A tryptophan on a helix near the end of the target chain lay at the heart of the binding site, in a nonpolar patch bordered by charged side chains. The target was an S-adenosyl-L-methionine-dependent methyltransferase from flowering plants (Mesangiospermae), possibly a single domain of it, and the binder was a 75-residue minibinder with three helices.

Target sequence: MTSSAVVRATMGGDDDPLAAAINRASLRLQETLAPEPLFHDPYAGCFVDSQVQKKMNQDPLPTTSTSHYCLATKFIDDKLFSVVNHIDGVRQIVLLTDGMETRHYRLKWPNSSIIFDVSPERIFRTAAQNLRGVGAKIPKSCLLVHVPSESSDLQEILCRKGFNGNRPSIWALQGLPMMTLASFIDVLVTVSSLATKGCFFVGELPAWLAETEVVIKGLEQPDTRRWIDKLFLSNGFRVDMISYDEVAKDVCRNPPSGDCTHILFVAEQLRLSDVQMESWRREFQRVEEEGDEEGFEEL

Starting binder sequence: MTDDEKYDKLVERGEKLRKKRRRLEKEGKLTPELREKFEDRLIKVDAKMMYYLAKENGPEFANKTFGIDPRFFKD

Folding the sequences together gives this model.
């Protein structure tokens, strides 16, 4: 196994969530030490063994080389920044993560932001101790709330801890351990039920989730893009799936070698005004009466 | 074409529209007027996709998920 052992040994496997989180932190540290990094994580080093850090400093990665994970991290960072700064009123951020999340400290959040860290409690507690040791602090104008990912009722706990569905939100999924089809559907249902004002949902998820559906329900073949589109729309989301090649090109990096086992997505919860609902009713009625219409113009 | 095939074409149509919108936004060419035109087109694609999902899953699903009156479908 090569220097990519982090991906092969731990990224897709939730056999050891702590080791996987440390490996992700190592990738963020490696990227930070690169000559022209995609992002700066001044805190990732507090999770990485000192001998591993010494080795990274002696043998830094080339500027044009990056992993799928670092591309996803840059993409998600940029989307989080864009939404909280350009979409009016988005001040609730829910991070579904591995417990070694540093975005609360390293990203610049608007005043009055509330950040919910949904992650394994044991990993979060250990990580918080390390982060305090290096002086990481949330800005006084912001609030950080931990929610154990092990919780039996995520919706109830988020509401009890101050999540307000009558205000806009953004949710990000990266590195949450023990992801199964059932747990991902639980997340979608939770987001759809809680965010009555609407939300954005961004992240990466394992492509093999569609294969789990085939095995359980005996479906003949998974068209991964169609399956994901149906899953999101069935929960009220319009989803856009973004290729890692597109992200790599946008940041002037070579596409990572090897098969990508994850899918990048940006989803927007459909919350329509009365006028838009009436437009949909008319269009839906026309489809029923006239059949499939081929009058869509390309822009 | 089957309903599944019609749904797949709509997925492709929506993906094409969103990809064009992303490209224009990156180039700084996505005006508020053009953004509204993209949204109007995407809403129509969404409505057709919702129709096929509602047909597949029934009127209770359509009402719960999309807010569509169940009587619209005729049991």
């Amino acid at each position: 196994m090569t220097s990519s052992a982090v991906v092969r040994a731990t990224m897709g496997g939730d056999d050891d969530p702590l080791a996987a989180a440390i490996n992700r932190a190592s990738l963020r540290l490696q990227e930070t030490l690169a000559p022209e990094p995609l992002f700066h994580d001044p805190y990732a080093g507090c999770f990485v063994d000192s001998q591993v850090q010494k080795k990274m400093n002696q043998d830094p990665l080339p500027t044009t080389s990056t992993s799928h994970y670092c591309l996803a991290t840059k993409f998600i960072d940029d989307k989080l920044f864009s939404v909280v700064n350009h979409i009016d009123g988005v001040r609730q951020i829910v991070l579904l993560t591995d417990g070694m999340e540093t975005r609360h400290y390293r990203l610049k959040w608007p005043n009055s932001s509330i950040i919910f860290d949904v992650s394994p409690e044991r990993i979060f507690r250990t990580a918080a101790q390390n982060l305090r040791g290096v002086g990481a602090k949330i800005p006084k104008s912001c609030l950080l709330v931990h929610v154990p990912s092990e919780s039996s009722d995520l919706q109830e706990i988020l509401c009890r801890k101050g999540f307000n569905g009558n205000r806009p939100s953004i949710w990000a999924l990266q590195g949450l351990p023990m992801m199964t089809l059932a747990s991902f559907i639980d997340v979608l249902v939770t987001v759809s039920s809680l965010a009555t004002k609407g939300c954005f949902f961004v992240g990466e998820l394992p492509a093999w989730l569609a294969e789990t559906e085939v095995v359980i329900k005996g479906l003949e073949q998974p068209d991964t893009r169609r399956w994901i589109d149906k899953l999101f729309l069935s929960n009220g989301f319009r989803v856009d799936m973004i290729s890692y090649d597109e992200v790599a090109k946008d940041v002037c990096r070579n596409p990572p070698s090897g098969d990508c086992t994850h899918i990048l997505f940006v989803a927007e919860q459909l919350r329509l005004s009365d006028v838009q609902m009436e437009s949909w009713r008319r269009e839906f009625q026309r489809v029923e009466e006239e059949g499939d219409e081929e009058g869509f113009e390309e822009l | 074409m089957t309903d599944d095939e019609k749904y797949d074409k709509l997925v492709e149509r929506g993906e094409k529209l969103r990809k064009k919108r992303r490209r224009l936004e990156k180039e700084g060419k996505l005006t508020p007027e053009l953004r509204e035109k993209f949204e109007d087109r995407l809403i129509k694609v969404d409505a057709k996709m919702m129709y096929y999902l509602a047909k597949e899953n029934g009127p209770e699903f359509a009402n719960k998920t999309f807010g569509i009156d169940p009587r619209f479908f005729k049991d």

All structures and binding effects described here were computed, not measured. Each variant was built on the template, meaning the best design up to that point, and compared with it. Residues numbered up to 75 are the binder's, and those above 200 are the target's.

The substitution M50V was made in helix 2, where Met50 rested against target Leu233 and Trp280. The predicted outcome was an improvement in binding, and the variant became the template. Val50 kept both partners and added Phe284, suggesting that a compact, branched side chain fitted this nonpolar patch better than a long, flexible one.

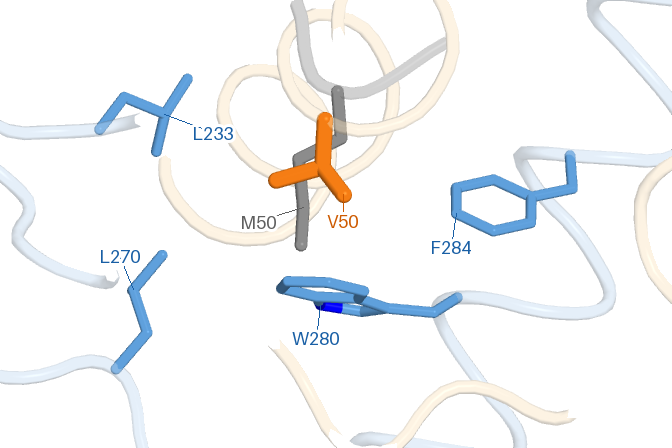
M50V beside target Leu233, Leu270, Trp280 and Phe284, with the old side chain in gray, the new one in orange and target residues in blue. Here and below, any dashes link polar atoms that lie close in one sampled model; the description keeps to bonds found in a majority of the models.

D4Y replaced a helix 1 aspartate that formed a salt bridge with target Arg226. It amounted to a downgrade in computed binding and was discarded. Tyr4 found no stable partner, and binder Asp8 also lost its bridge to Arg226, so negative charge near this arginine was probably helpful.

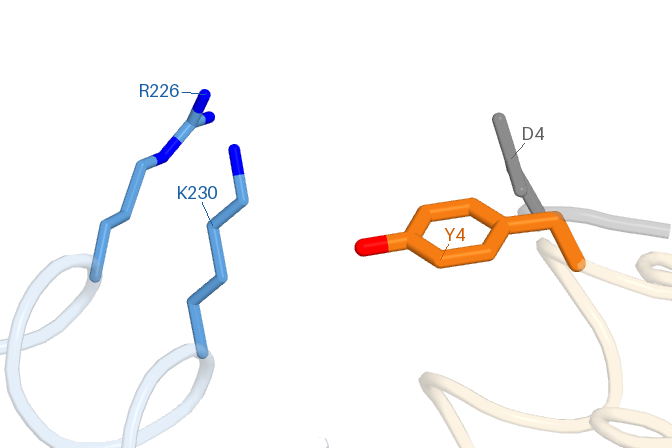
D4Y near target Arg226 and Lys230.

D4E, D8E, F61M and F66I were introduced together. Both aspartates had paired with target Arg226, while in helix 3 Phe61 touched Ser234 and Phe66 lay against Leu233, Gly236, Leu270 and Trp280. The variant was predicted to bind on par with the template, which was retained. The binder shifted on the target: Glu4 only grazed Lys230, Glu8 and Met61 kept the original partners, and Ile66 met Leu270, Leu272 and Met277. Gains and losses may have cancelled.

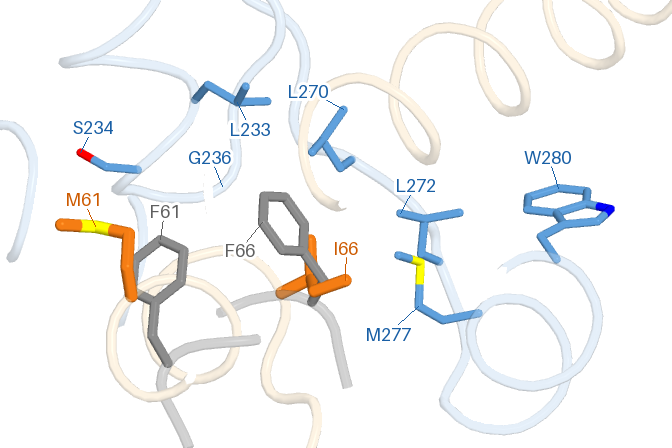
F66I and F61M among target Leu233, Ser234, Gly236, Leu270, Leu272, Met277 and Trp280.

V50N changed the valine lodged against target Leu233, Trp280 and Phe284. With it, modelled binding weakened greatly, and valine stayed. Asn50 hydrogen-bonded to Arg238 but lost Leu233, and the new bond probably could not repay the cost of burying a polar amide among nonpolar groups.

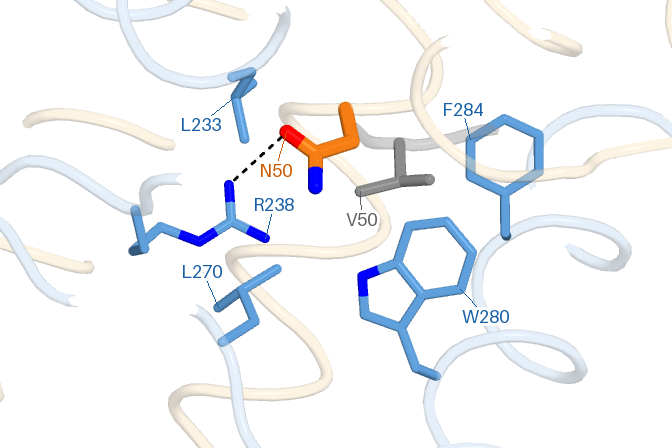
V50N with target Leu233, Arg238, Leu270, Trp280 and Phe284.

E56Y replaced a helix 2 glutamate paired with target Lys230. In the prediction, this variant looked like a worse binder than the template and was set aside. Tyr56 made no lasting contact, so a salt bridge had apparently been given up for little return.

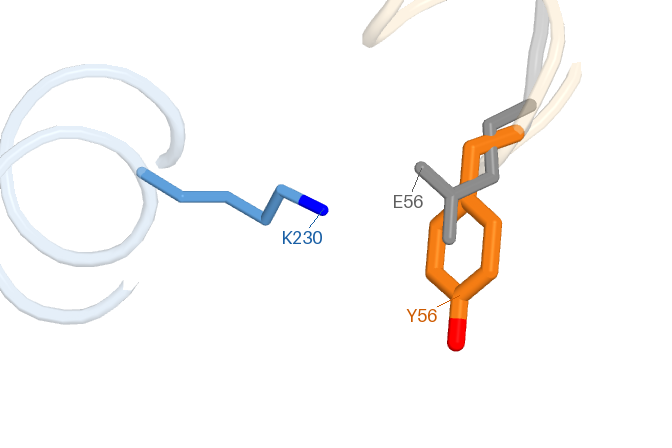
E56Y beside target Lys230.

R18V altered a helix 1 arginine that bridged to target Asp240 and hydrogen-bonded to the Val239 backbone. Engineered into the template, it loosened predicted binding and was dropped. Val18 still touched Asp240 but could form neither polar interaction, and the missing positive charge was a likely cause.

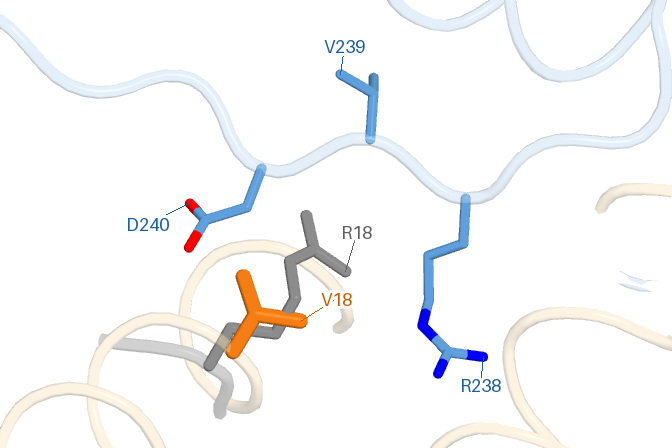
R18V facing target Arg238, Val239 and Asp240.

F66M was made alone, replacing the ring that contacted target Leu233, Gly236, Leu270 and Trp280. The computed result was a decline in binding, so Phe66 remained. Met66 kept Leu270 and Trp280 and reached Leu272, but left Leu233 and Gly236. A flexible chain may have filled this space less well than the ring.

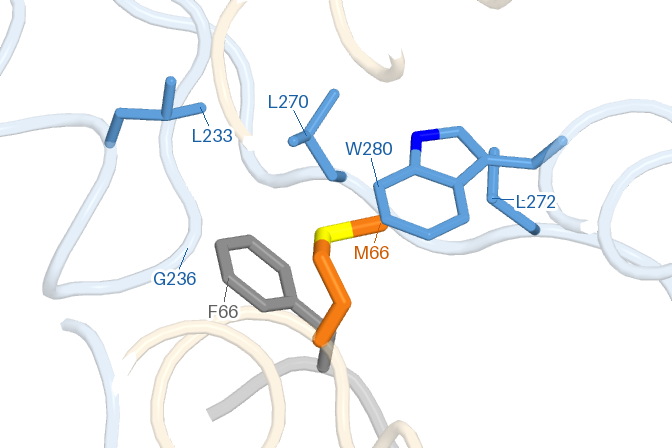
F66M among target Leu233, Gly236, Leu270, Leu272 and Trp280.

I43F enlarged a helix 2 residue that leaned on target Gln276. It registered as an upgrade to predicted binding and was carried forward. Phe43 kept Gln276, added Ser279 and Trp280, and hydrogen-bonded to Trp280 through its backbone. Closer seating against this target helix plausibly explained the gain.

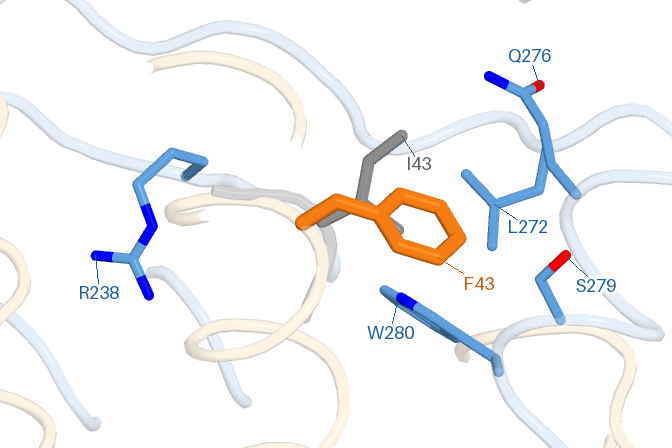
I43F with target Arg238, Leu272, Gln276, Ser279 and Trp280.

The next variant combined D4E, F43L, K48R and I68V. In the template, Asp4 now had no stable partner, Phe43 touched target Gln276, Ser279 and Trp280, Lys48 in helix 2 touched Val287, and Ile68 in the terminal loop touched Met277 and Phe284. The combination was predicted to bind better than the template and replaced it.

Arg48 added salt bridges to Glu283 and Asp292, despite lying near Arg286, and Val68 added Trp280. Leu43 kept Gln276 and the backbone hydrogen bond, Glu4 remained unengaged, and binder Val50 lost Phe284. The new charge pairs may have contributed, but no substitution could be credited individually.

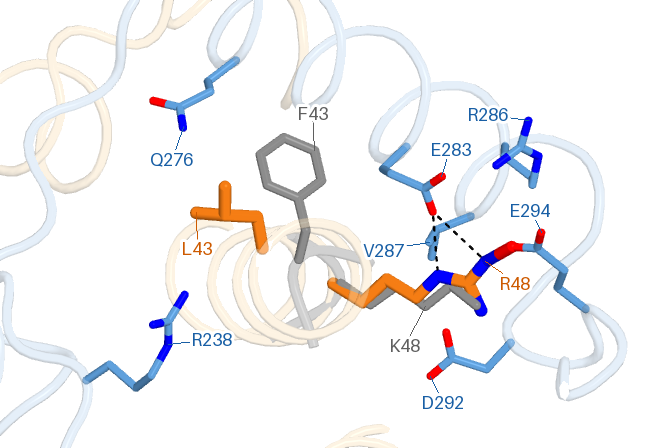
K48R and F43L with target residues including Gln276, Glu283, Arg286, Val287 and Asp292.

L17M changed a helix 1 leucine that only brushed target Leu299. With this substitution, computed binding weakened, and the template stood. Met17 had no persistent contact. Binder Glu39 lost its bridge to target Arg238, but that had also happened with I43F, so the contacts did not readily explain the result.

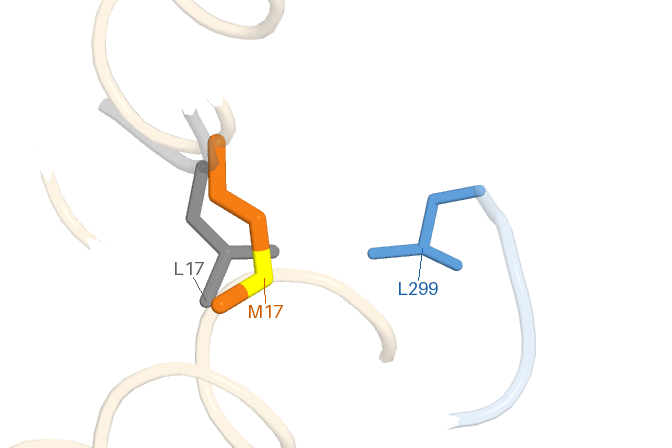
L17M near target Leu299.

F73I replaced a terminal-loop ring that rested on target Phe284. As modelled, the variant looked like neither a better nor a worse binder, and it was not adopted. Ile73 preserved the contact, which apparently did not require an aromatic side chain.

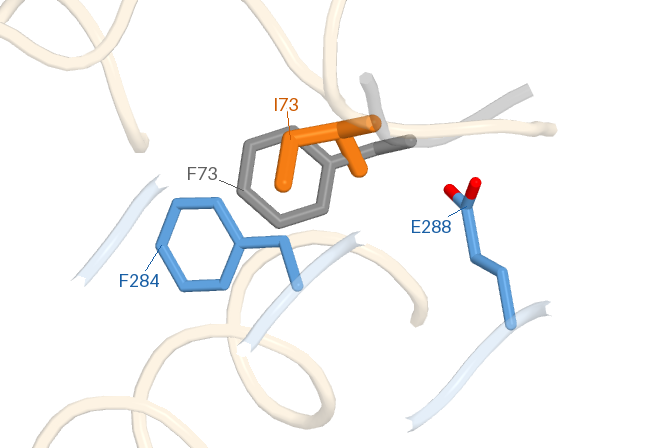
F73I beside target Phe284 and Glu288.

R13I, L42E, K44F and F66A spanned all three helices. Arg13 had touched target Phe296, Leu42 had touched Arg238, Lys44 had touched Glu283, and Phe66 had covered Leu233, Gly236, Leu270 and Trp280. Built into the template, the set loosened predicted binding and was rejected. Ile13 and Phe44 broadened their contacts, but Glu42 found no partner. Ala66 made a backbone hydrogen bond with Leu272 while losing Leu233, Gly236 and Trp280. Removing the ring may have hurt, as with F66M, although the effects could not be separated.

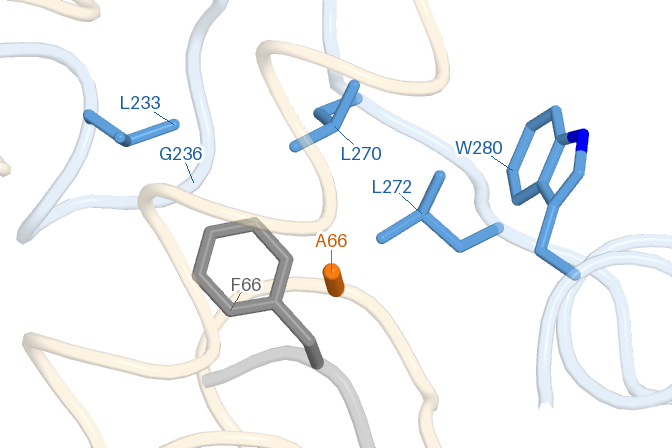
F66A among target Leu233, Gly236, Leu270, Leu272 and Trp280.

L10I and E12Q in helix 1 were combined with R41A and D46P in helix 2. Leu10 had grazed target Asp292, Glu12 had paired with Arg226, Arg41 had engaged the Glu297 backbone and Leu299, and Asp46 had bridged to Arg238 and touched Leu270. The predicted outcome was a steep decline in binding, and the template was kept. The variant could not be placed reliably on the target, leaving its contacts unknown. Proline may have disrupted helix 2, though the lost charges could also have mattered.

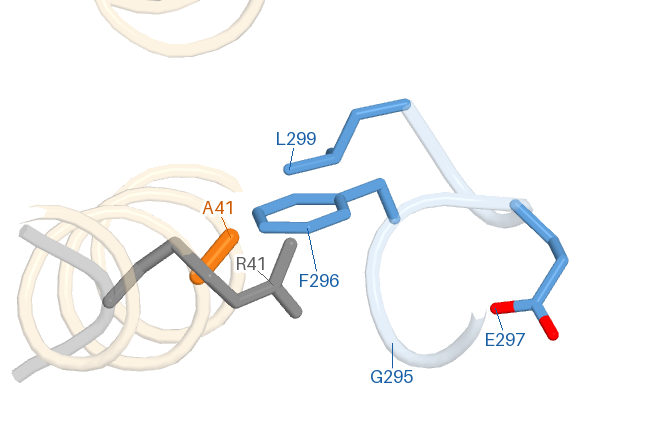
R41A with target Gly295, Phe296, Glu297 and Leu299.

F38M replaced a helix 2 phenylalanine lying against target Leu299. It was neutral for computed binding and was not carried forward. Met38 only skimmed Leu299, suggesting that this peripheral contact contributed little.

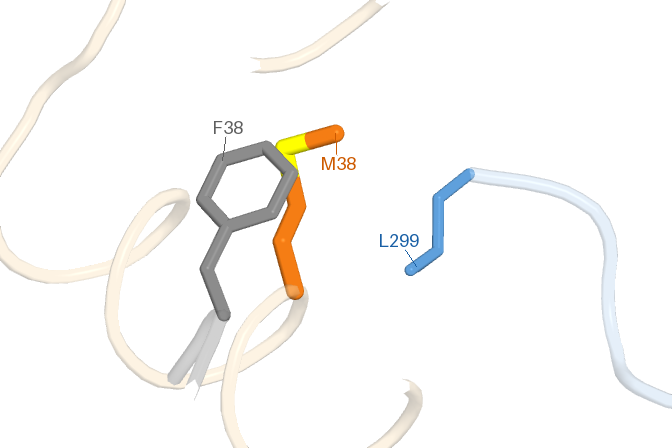
F38M beside target Leu299.

R22K changed a helix 1 arginine that bridged target Asp240 and Glu246 and lay against Ile242. In predicted binding, it made the variant far inferior to the template, and arginine was retained. Lys22 scarcely reached Glu246, and binder Arg18 lost its links to Asp229 and the Val239 backbone. Charge alone seemed insufficient, probably because spanning these carboxylates required arginine's reach and broad guanidinium group.

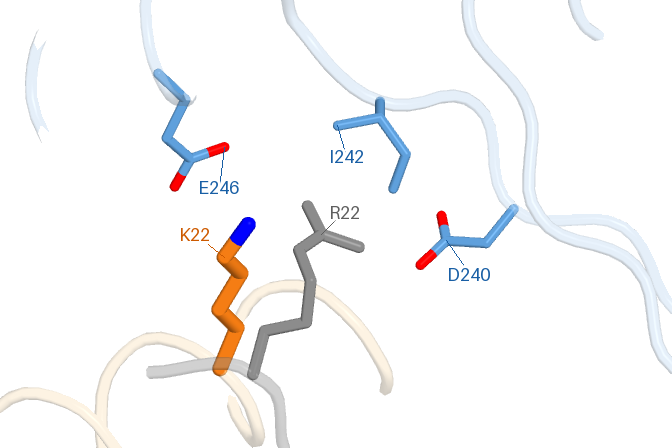
R22K facing target Asp240, Ile242 and Glu246.

The best design overall carried D4E, I43L, K48R, M50V and I68V relative to the start. It was predicted to bind far better than the starting binder, with a confidently modelled interface.

Final binder sequence: MTDEEKYDKLVERGEKLRKKRRRLEKEGKLTPELREKFEDRLLKVDARMVYYLAKENGPEFANKTFGVDPRFFKD

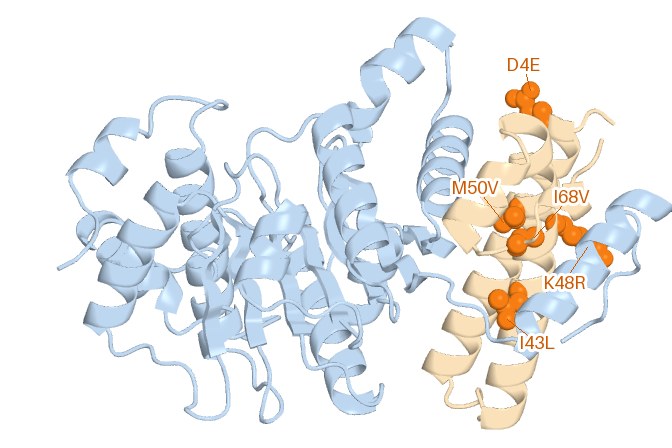
The final complex, with the target in pale blue, the binder in pale orange and side chains that differ from the start as orange spheres.

Taken together, the predictions favored a nonpolar center over target Leu233, Leu270, Trp280 and Phe284, with compact valine at binder position 50 and phenylalanine at 66. Position 43 suited phenylalanine or, in combination, leucine, each allowing a backbone hydrogen bond to Trp280. Val68 and Arg48 belonged to the best design but were tested only within a group.

Around that center, the predictions favored complementary charges: arginine specifically at 22 for target Asp240 and Glu246, arginine at 18 for Asp240, glutamate at 56 for Lys230, and acidic residues near Arg226. Positions 38 and 73 tolerated other nonpolar side chains. The results argued against a polar residue at 50, methionine at 17 or 66, lysine at 22, trading these charged residues for uncharged ones and, less certainly, proline within helix 2.